The starting design is a minibinder of 88 residues, with three helices and a long acidic loop between the second and third. Its target is a SUI1 domain-containing protein from the leotiomyceta fungi. All structures and outcomes here are computed predictions, and none has been measured.

Target sequence: MSIENLKTYDPFAEADEDTGETKQTQNYIHIRIQQRNGRKTLTTVQGLPKKFDQKKILKVIKKKFACNGTIVTDSEMGEVIQLQGDQRKDVQEFLENKKEGLGLDGKTIKIHGF

Starting binder sequence: GSKKKLIKEEKKRFFKKFKKEYEKFVDEIENNGIDELSEDVGLFYFYLQLLDDDDDDDDDYSDEEKLRILQRLYRRLQRRIRRFRRQQ

Predicted structure:
Amino acid sequence: MSIENLKTYDPFAEADEDTGETKQTQNYIHIRIQQRNGRKTLTTVQGLPKKFDQKKILKVIKKKFACNGTIVTDSEMGEVIQLQGDQRKDVQEFLENKKEGLGLDGKTIKIHGF
Amino acid sequence: GSKKKLIKEEKKRFFKKFKKEYEKFVDEIENNGIDELSEDVGLFYFYLQLLDDDDDDDDDYSDEEKLRILQRLYRRLQRRIRRFRRQQ
């Protein structure tokens, strides 16, 4: 039962199953800017695909952008990545970049704040 | 000792190898216009960045699991690129 039928678990196999269910508008990635204490700028990122573990994405982003960041849990929005400073451009490029990024479709990314 | 040093050097050798293969994948996608593979290459890049991190406490994946995932991604990407080359 287990050995001859055991396939190595592949996170891509689940994501590759062609789920047309991703037509929902909640699948948009939202990048927002907020001012904290009236002066400090924060960038928030919400709605990242679940195949990219948000804790690990934050780790990669902090290293790549050389910025501080954390994950906060919001009662309405769930887990949200918070980055120090205005990182909207850098986050967008990282998500869309086909060379040194996640290669995501830019149509799924919404930038807010201006 | 010397065993710990060999394990770190072995990881570094695999990282260099996969980074070189990653650069080839990026070039092939860009030069041949294979945009539908961009997300697969992005996942390969993502795990490369995770492997480059020396902090083992910070994630659920061991270096061995990251390398295994990278090897599977490598085989998958090579297969899909070869298929696209035939269709051109």

Helix 2 of the binder lies across a hydrophobic patch ringed by lysines. Its F46 sits among the target's F52, K56, I57, V60 and L102, with L43, Y45 and L50 packing alongside. Binder residues E30, D35 and E39 form salt bridges with target K99, K98 and K51 respectively, while the acidic loop reaches target K59 and K63. Helix 3 touches target D10 and F12.

Each step mutates the reference, meaning the best design so far.

## Step 1: G42S and Y47F

Were the binder to carry G42S and Y47F, how would it fare against the target? Likely worse than the reference. Both positions are in helix 2, where G42 grazes target G101 and L102, and Y47 grazes target P11. The variant has no reliable modelled pose. Serine might crowd a close backbone approach, or the tyrosine hydroxyl might be missed, but this step cannot separate the two.

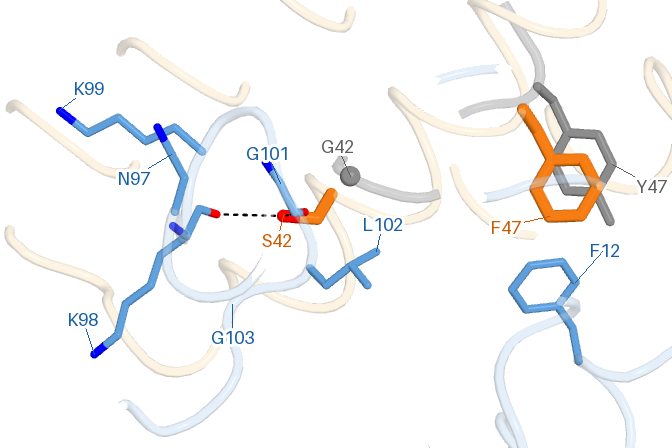
G42S and Y47F near target F12, K98, K99 and G101 to G103, with old side chains gray, new ones orange and target residues blue. These views use one predicted model apiece and draw its polar contacts as dashes; the text follows the consensus of the predictions, so the two can differ.

## Step 2: D60W

Does D60W help, hurt or make no difference? It is predicted to hurt. The binder's loop residue D60 lies near the target's D53, so removing its charge could relieve a repulsion, yet the tryptophan variant cannot be placed with confidence. Target K55 and K56 are also nearby, and a small acid may suit them better than a bulky ring.

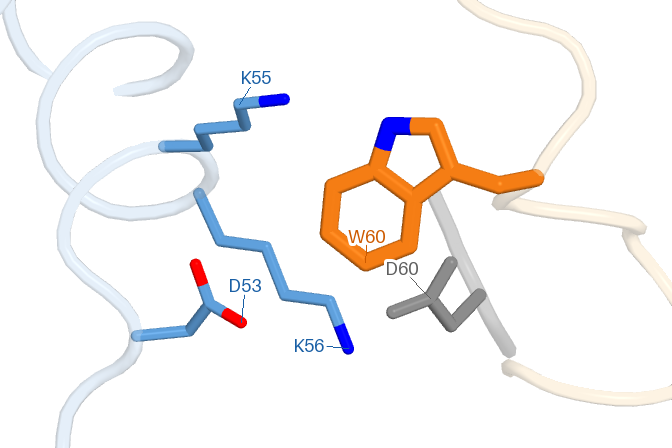
D60W with target D53, K55 and K56.

## Step 3: Y47F

Does Y47F alone weaken the interaction? Yes, the predicted interaction weakens. The binder keeps the ring beside target P11 and loses only its hydroxyl, but its placement becomes uncertain. So faint a contact does not explain the loss. This mutation could account for step 1, leaving the effect of G42S unknown.

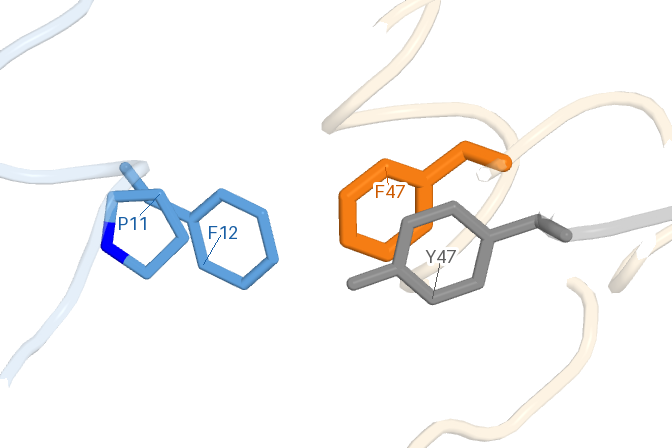
Y47F with target P11 and F12.

## Step 4: V26M

Does V26M improve recognition of the target? No, predicted recognition worsens. V26 in helix 1 rests against target K99, the lysine also held by binder Y22 and E30. With methionine, no dependable pose emerges. The longer, more flexible side chain may fit this spot less well than compact valine.

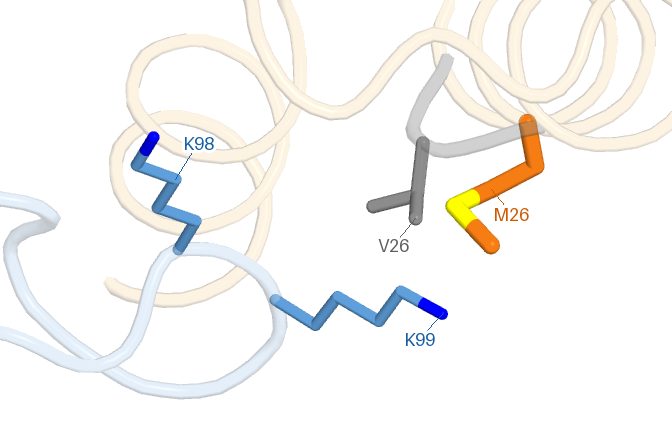
V26M with target K98 and K99.

## Step 5: D55A

How would a binder carrying D55A compare? Likely worse than the reference. The loop residue D55 only brushes target K59, and the alanine variant has no clear position on the target. Attraction between charges does not require tight contact, so the acid may contribute more than its light touch suggests.

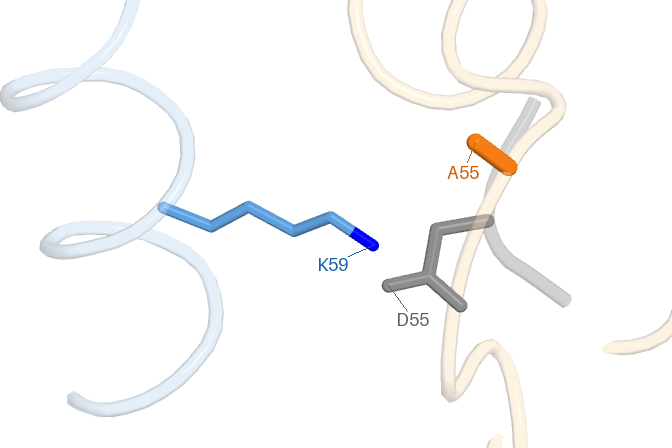
D55A beside target K59, with the variant laid onto the earlier design's pose.

## Step 6: Y47A

Is Y47A helpful, harmful or neutral? Harmful, by prediction. Alanine removes both ring and hydroxyl from the helix 2 position beside target P11, and the modelled pose is unreliable. Since phenylalanine also falls short, the position seems to need something tyrosine offers beyond bulk.

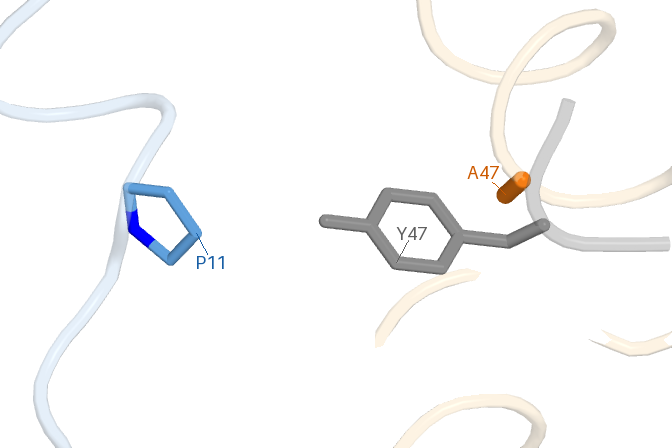
Y47A beside target P11, with the variant laid onto the earlier design's pose.

## Step 7: S38A

Does S38A weaken the interaction? No, it is predicted to tighten, and this variant becomes the reference. S38 in helix 2 packs against target K98 and G103, whereas alanine only skims L102 and G103. The binder shifts, and its Y45 gains a hydrogen bond to the backbone of target E100. Binder D53 loses its salt bridges to target K59 and K63, and binder E39 leaves target L104. Alanine favors helices and has no hydroxyl to satisfy, which may allow better seating despite these losses.

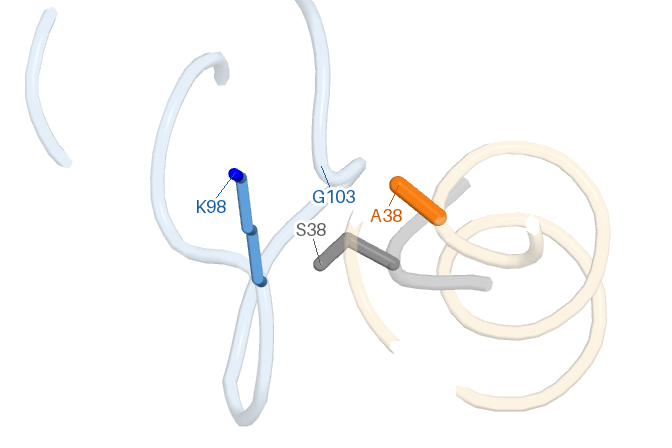
S38A with target K98 and G103.

## Step 8: D35Y

Does D35Y give better recognition? No, predicted recognition is far worse. D35 in helix 2 forms a salt bridge with target K98, which uncharged tyrosine cannot reproduce. The variant has no trustworthy pose, plausibly because it gives up that attraction and adds bulk at the rim of the site.

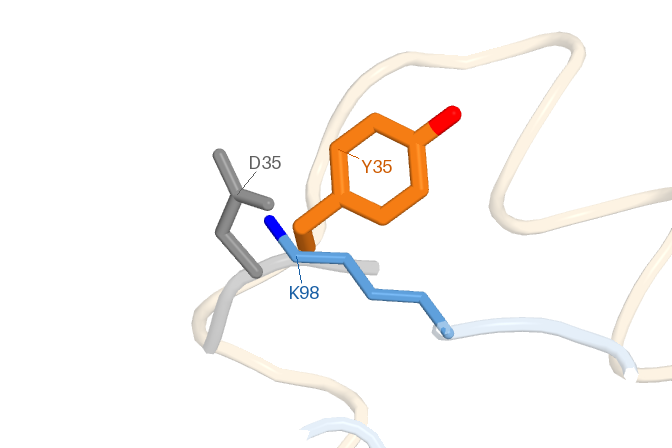
D35Y beside target K98, with the variant laid onto the earlier design's pose.

## Step 9: D55E

Were the binder to carry D55E, how would it fare? Likely on par with the reference, so the mutation is not kept. D55 now has no lasting target contact, and the longer glutamate just reaches target K63. Taken with D55A, this suggests that charge matters more than length at this loop position.

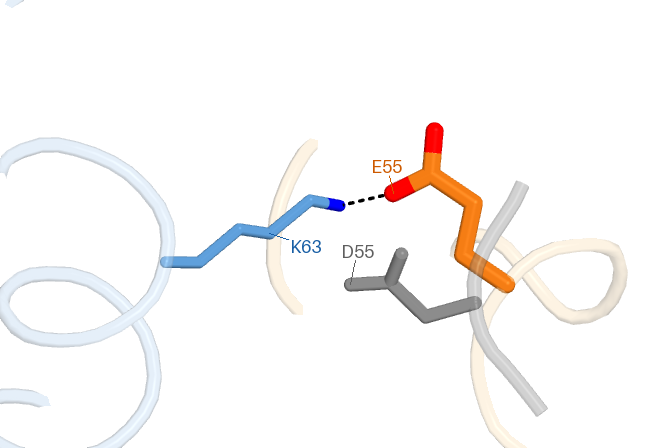
D55E with target K63.

## Step 10: D54E

Does D54E help, hurt or leave things as they are? It is predicted to be neutral, and the reference stays. Neither acid holds a contact with the target from this loop position. Binder Y47 picks up packing against target F12, without evident benefit. Preserving the charge probably leaves the loop's character intact.

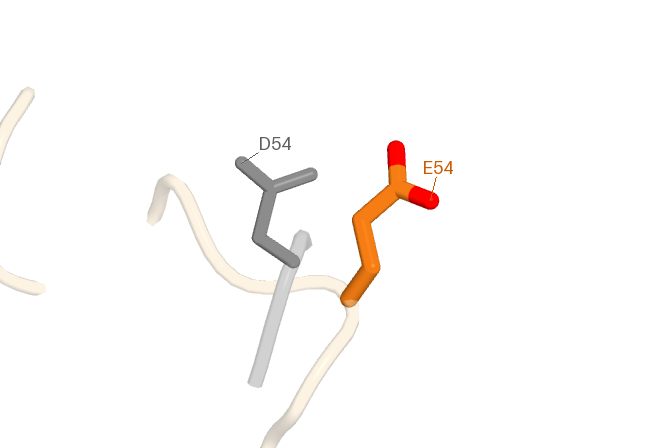
D54E, with the old binder laid onto the new pose and no target residue close enough to draw.

## Step 11: F46I and Y61F

Do F46I and Y61F together weaken the interaction? No, the predicted interaction tightens, and both are carried forward. In the middle of helix 2, isoleucine keeps the phenylalanine's contacts with target I57, V60 and L102 but drops F52 and K56. In the loop, F61 still packs against target K56 and adds Y9.

The pose shifts, bringing binder Y47 onto target K56 and binder D40 onto target F12. Binder E39 trades its salt bridge with target K51 for a backbone hydrogen bond, and the bond from binder Y45 to target E100 disappears. A smaller, branched side chain may fit the aliphatic patch better, but neither mutation can be credited alone.

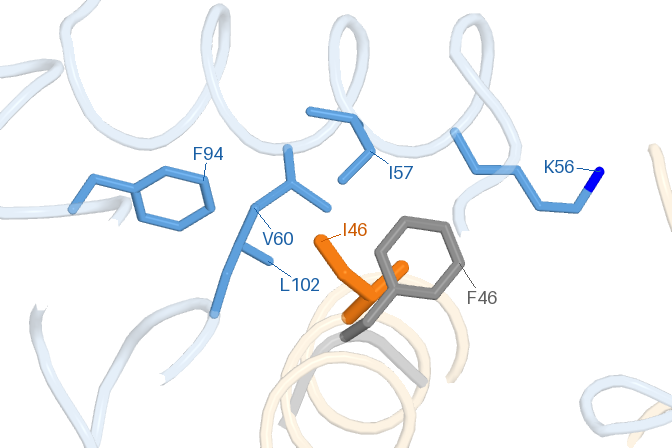
F46I with target K56, I57, V60, F94 and L102, with the old binder laid onto the new pose.

## Step 12: Y47L

Does Y47L improve recognition? No, it is predicted to be much poorer. By now binder Y47 hydrogen-bonds to target Y9 and packs against Y9, P11 and K56. Leucine cannot make that bond, and the variant's pose is uncertain. Phenylalanine, alanine and leucine all lack the hydroxyl, which points to a role for it, although the first two were tested in an earlier pose.

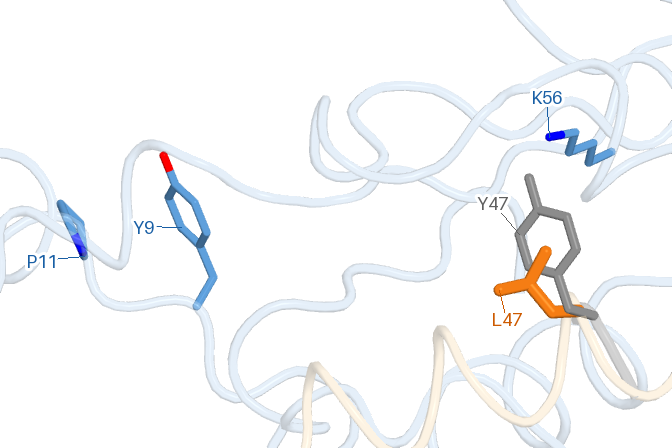
Y47L with target Y9, P11 and K56.

## Step 13: D54F

How would the binder fare with D54F? Likely far worse than the reference. D54 has no stable target contact to lose, yet phenylalanine leaves the binder without a convincing pose. Because glutamate is tolerated, the loop may need negative charge here, or at least a polar side chain.

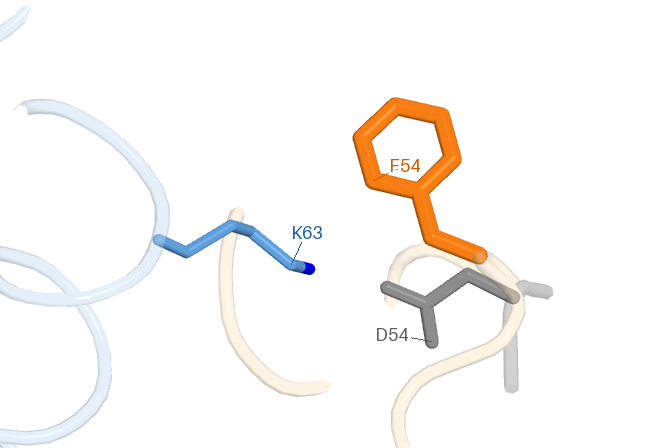
D54F with target K63.

## Step 14: K66V

Is K66V a help, a hindrance or neutral? A predicted help, and it joins the reference. Neither lysine nor valine at this helix 3 position stays in touch with the target, but the pose moves. Binder E39 exchanges its backbone hydrogen bond for the salt bridge with target K51 and packs on L104 again. Binder Y22 packs on target K99, while binder D40 and L43 leave target F12. The effect appears indirect, perhaps through helix packing or reduced positive charge near a lysine-rich surface.

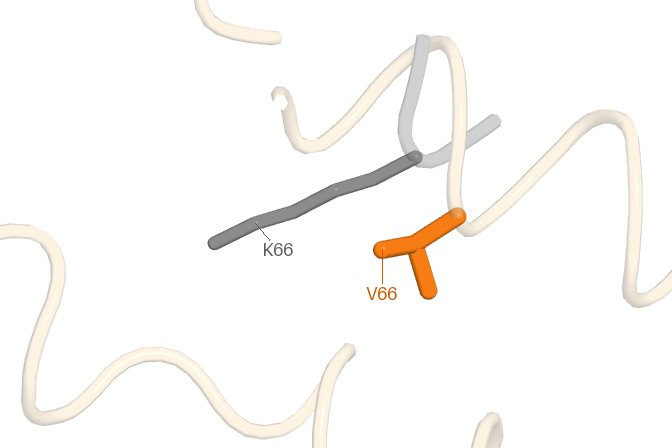
K66V, with the old binder laid onto the new pose and no target residue close enough to draw.

## Step 15: D53F

Does D53F in the binder weaken the interaction? No, the modelled interaction strengthens, and the mutation is kept. This aspartate has had no steady partner in the current pose, whereas phenylalanine packs against target K59, V60 and K63. Lysines have long hydrocarbon stems, so the ring plausibly extends the hydrophobic interface across them and the valine. Elsewhere, binder Y45 gains a hydrogen bond to target K64 and binder R79 a salt bridge to target D18, while binder I46 loses a contact with target K56.

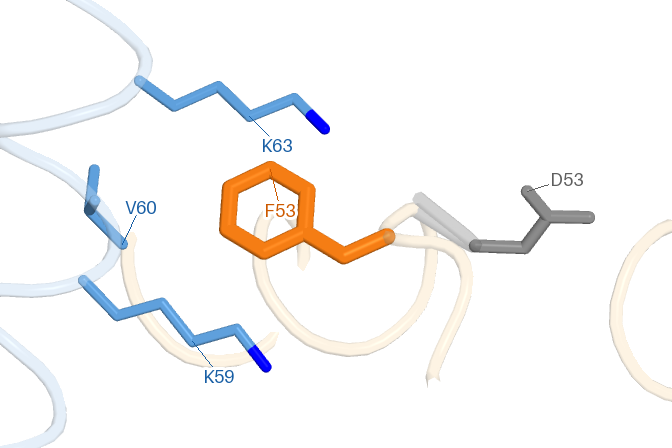
Binder D53F with target K59, V60 and K63.

## Step 16: R79N

Does R79N improve recognition? No, predicted recognition is essentially unchanged, and arginine stays. R79 in helix 3 forms salt bridges with target E14 and D18, which asparagine does not replace. Binder R83 also loses D18, while binder E30 regains its bridge to target K99. The helix 3 pairs may be worth little, as exposed salt bridges often are, or the regained bridge may offset them.

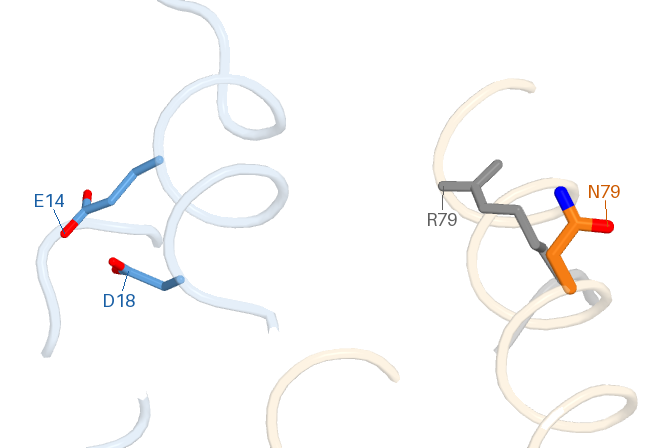
R79N with target E14 and D18.

## Step 17: V41T

Were the binder to carry V41T, how would it compare? Likely much worse than the reference. V41 in helix 2 makes no persistent target contact, and the threonine variant cannot be positioned reliably, so contacts offer no explanation. Threonine has nearly valine's shape but replaces a methyl with a hydroxyl, which may be costly so near the hydrophobic patch.

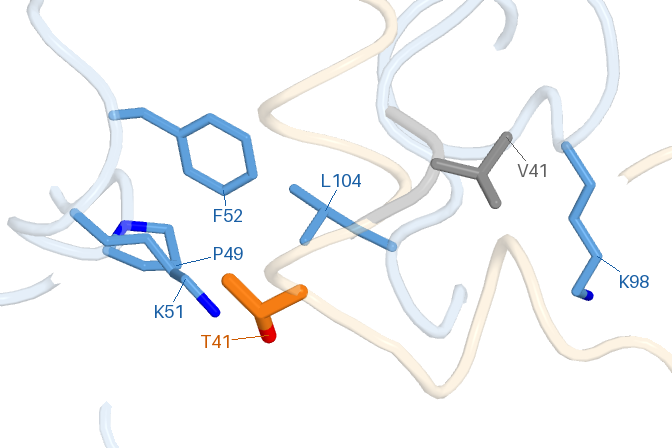
V41T near target P49, K51, F52, K98 and L104, with the variant laid onto the earlier design's pose.

## Step 18: L70A

Does L70A help, hurt or do neither? It is predicted to help and becomes part of the reference. This helix 3 position has no regular target contact before or after. Binder D60 and F61 gain packing against target K55, although binder E65 approaches the like-charged target D53 and binder R79 loses its bridge to target D18. A smaller side chain may let helix 3 and the loop settle differently.

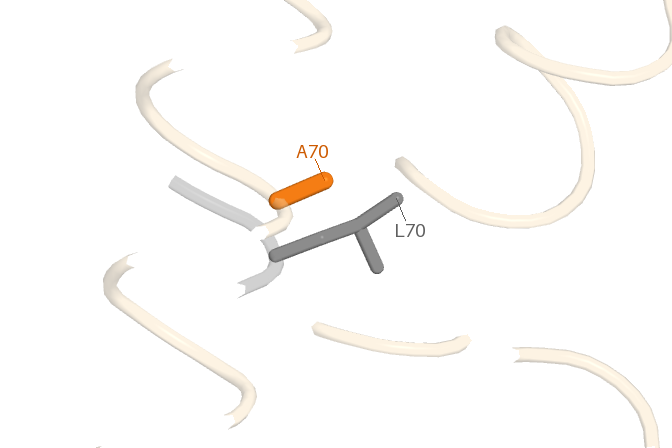
L70A, with no target residue close enough to draw.

## Step 19: L37D

Does L37D weaken the interaction? Yes, it is predicted to. Neither residue at this helix 2 position engages the target steadily, but binder Y45 loses its packing against target F94. Aspartate is a poor helix former and cannot replace leucine's hydrophobic packing, so it may unsettle the helix that carries the interface.

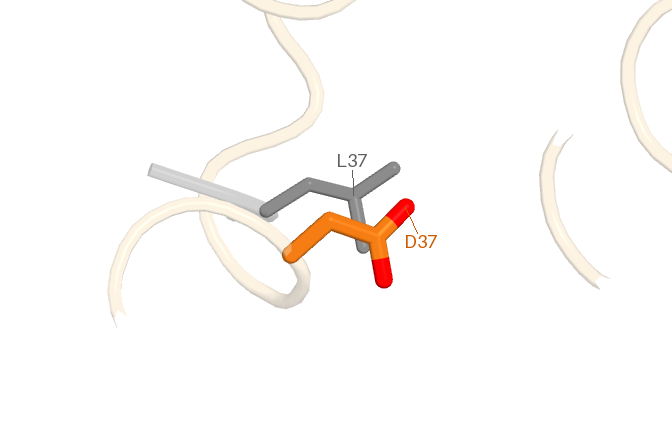
L37D, with no target residue close enough to draw.

## The resulting design

The best design overall comes from step 18 and carries S38A, F46I, D53F, Y61F, K66V and L70A. It is predicted to bind far better than the starting design, and its interface is modelled with confidence.

Final binder sequence: GSKKKLIKEEKKRFFKKFKKEYEKFVDEIENNGIDELAEDVGLFYIYLQLLDFDDDDDDDFSDEEVLRIAQRLYRRLQRRIRRFRRQQ

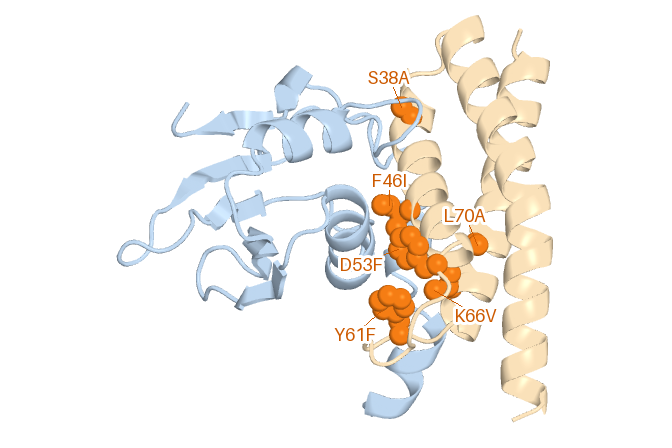
The final complex, with the target pale blue, the binder pale orange and side chains that differ from the start shown as orange spheres.

## What this target wants

The predictions favor a hydrophobic helix face over the target's F52, I57, V60, F94 and L102. Binder I46 occupies the center, flanked by L43, Y45 and L50, with Y45 also hydrogen-bonding to target K64. Aromatic side chains suit the stems of the surrounding lysines: binder Y47 lies on target K56, F53 on K59 and K63, and F61 on K55, K56 and K59. Position 47 favors tyrosine over every substitute tried.

Around this core, the predictions favor acids that meet the lysine tips. Binder E30 pairs with target K99, E39 and D40 with K51, D55 and D59 with K59, D60 with K55, and E65 with K56. Binder Y22 and a compact V26 complete the hold on target K99. Alanine is favored at binder positions 38 and 70 and valine at 66, probably through indirect effects on the fit.

The predictions argue against replacing binder D35, D54 or D60 with an aromatic residue, removing the charge at 55, or putting polar groups at 37 and 41. A lack of direct contact does not make a position free to change. The neighboring binder positions 53 and 54 show how local the preferences are: phenylalanine is favored at the first, where it finds a surface to pack against, and strongly disfavored at the second.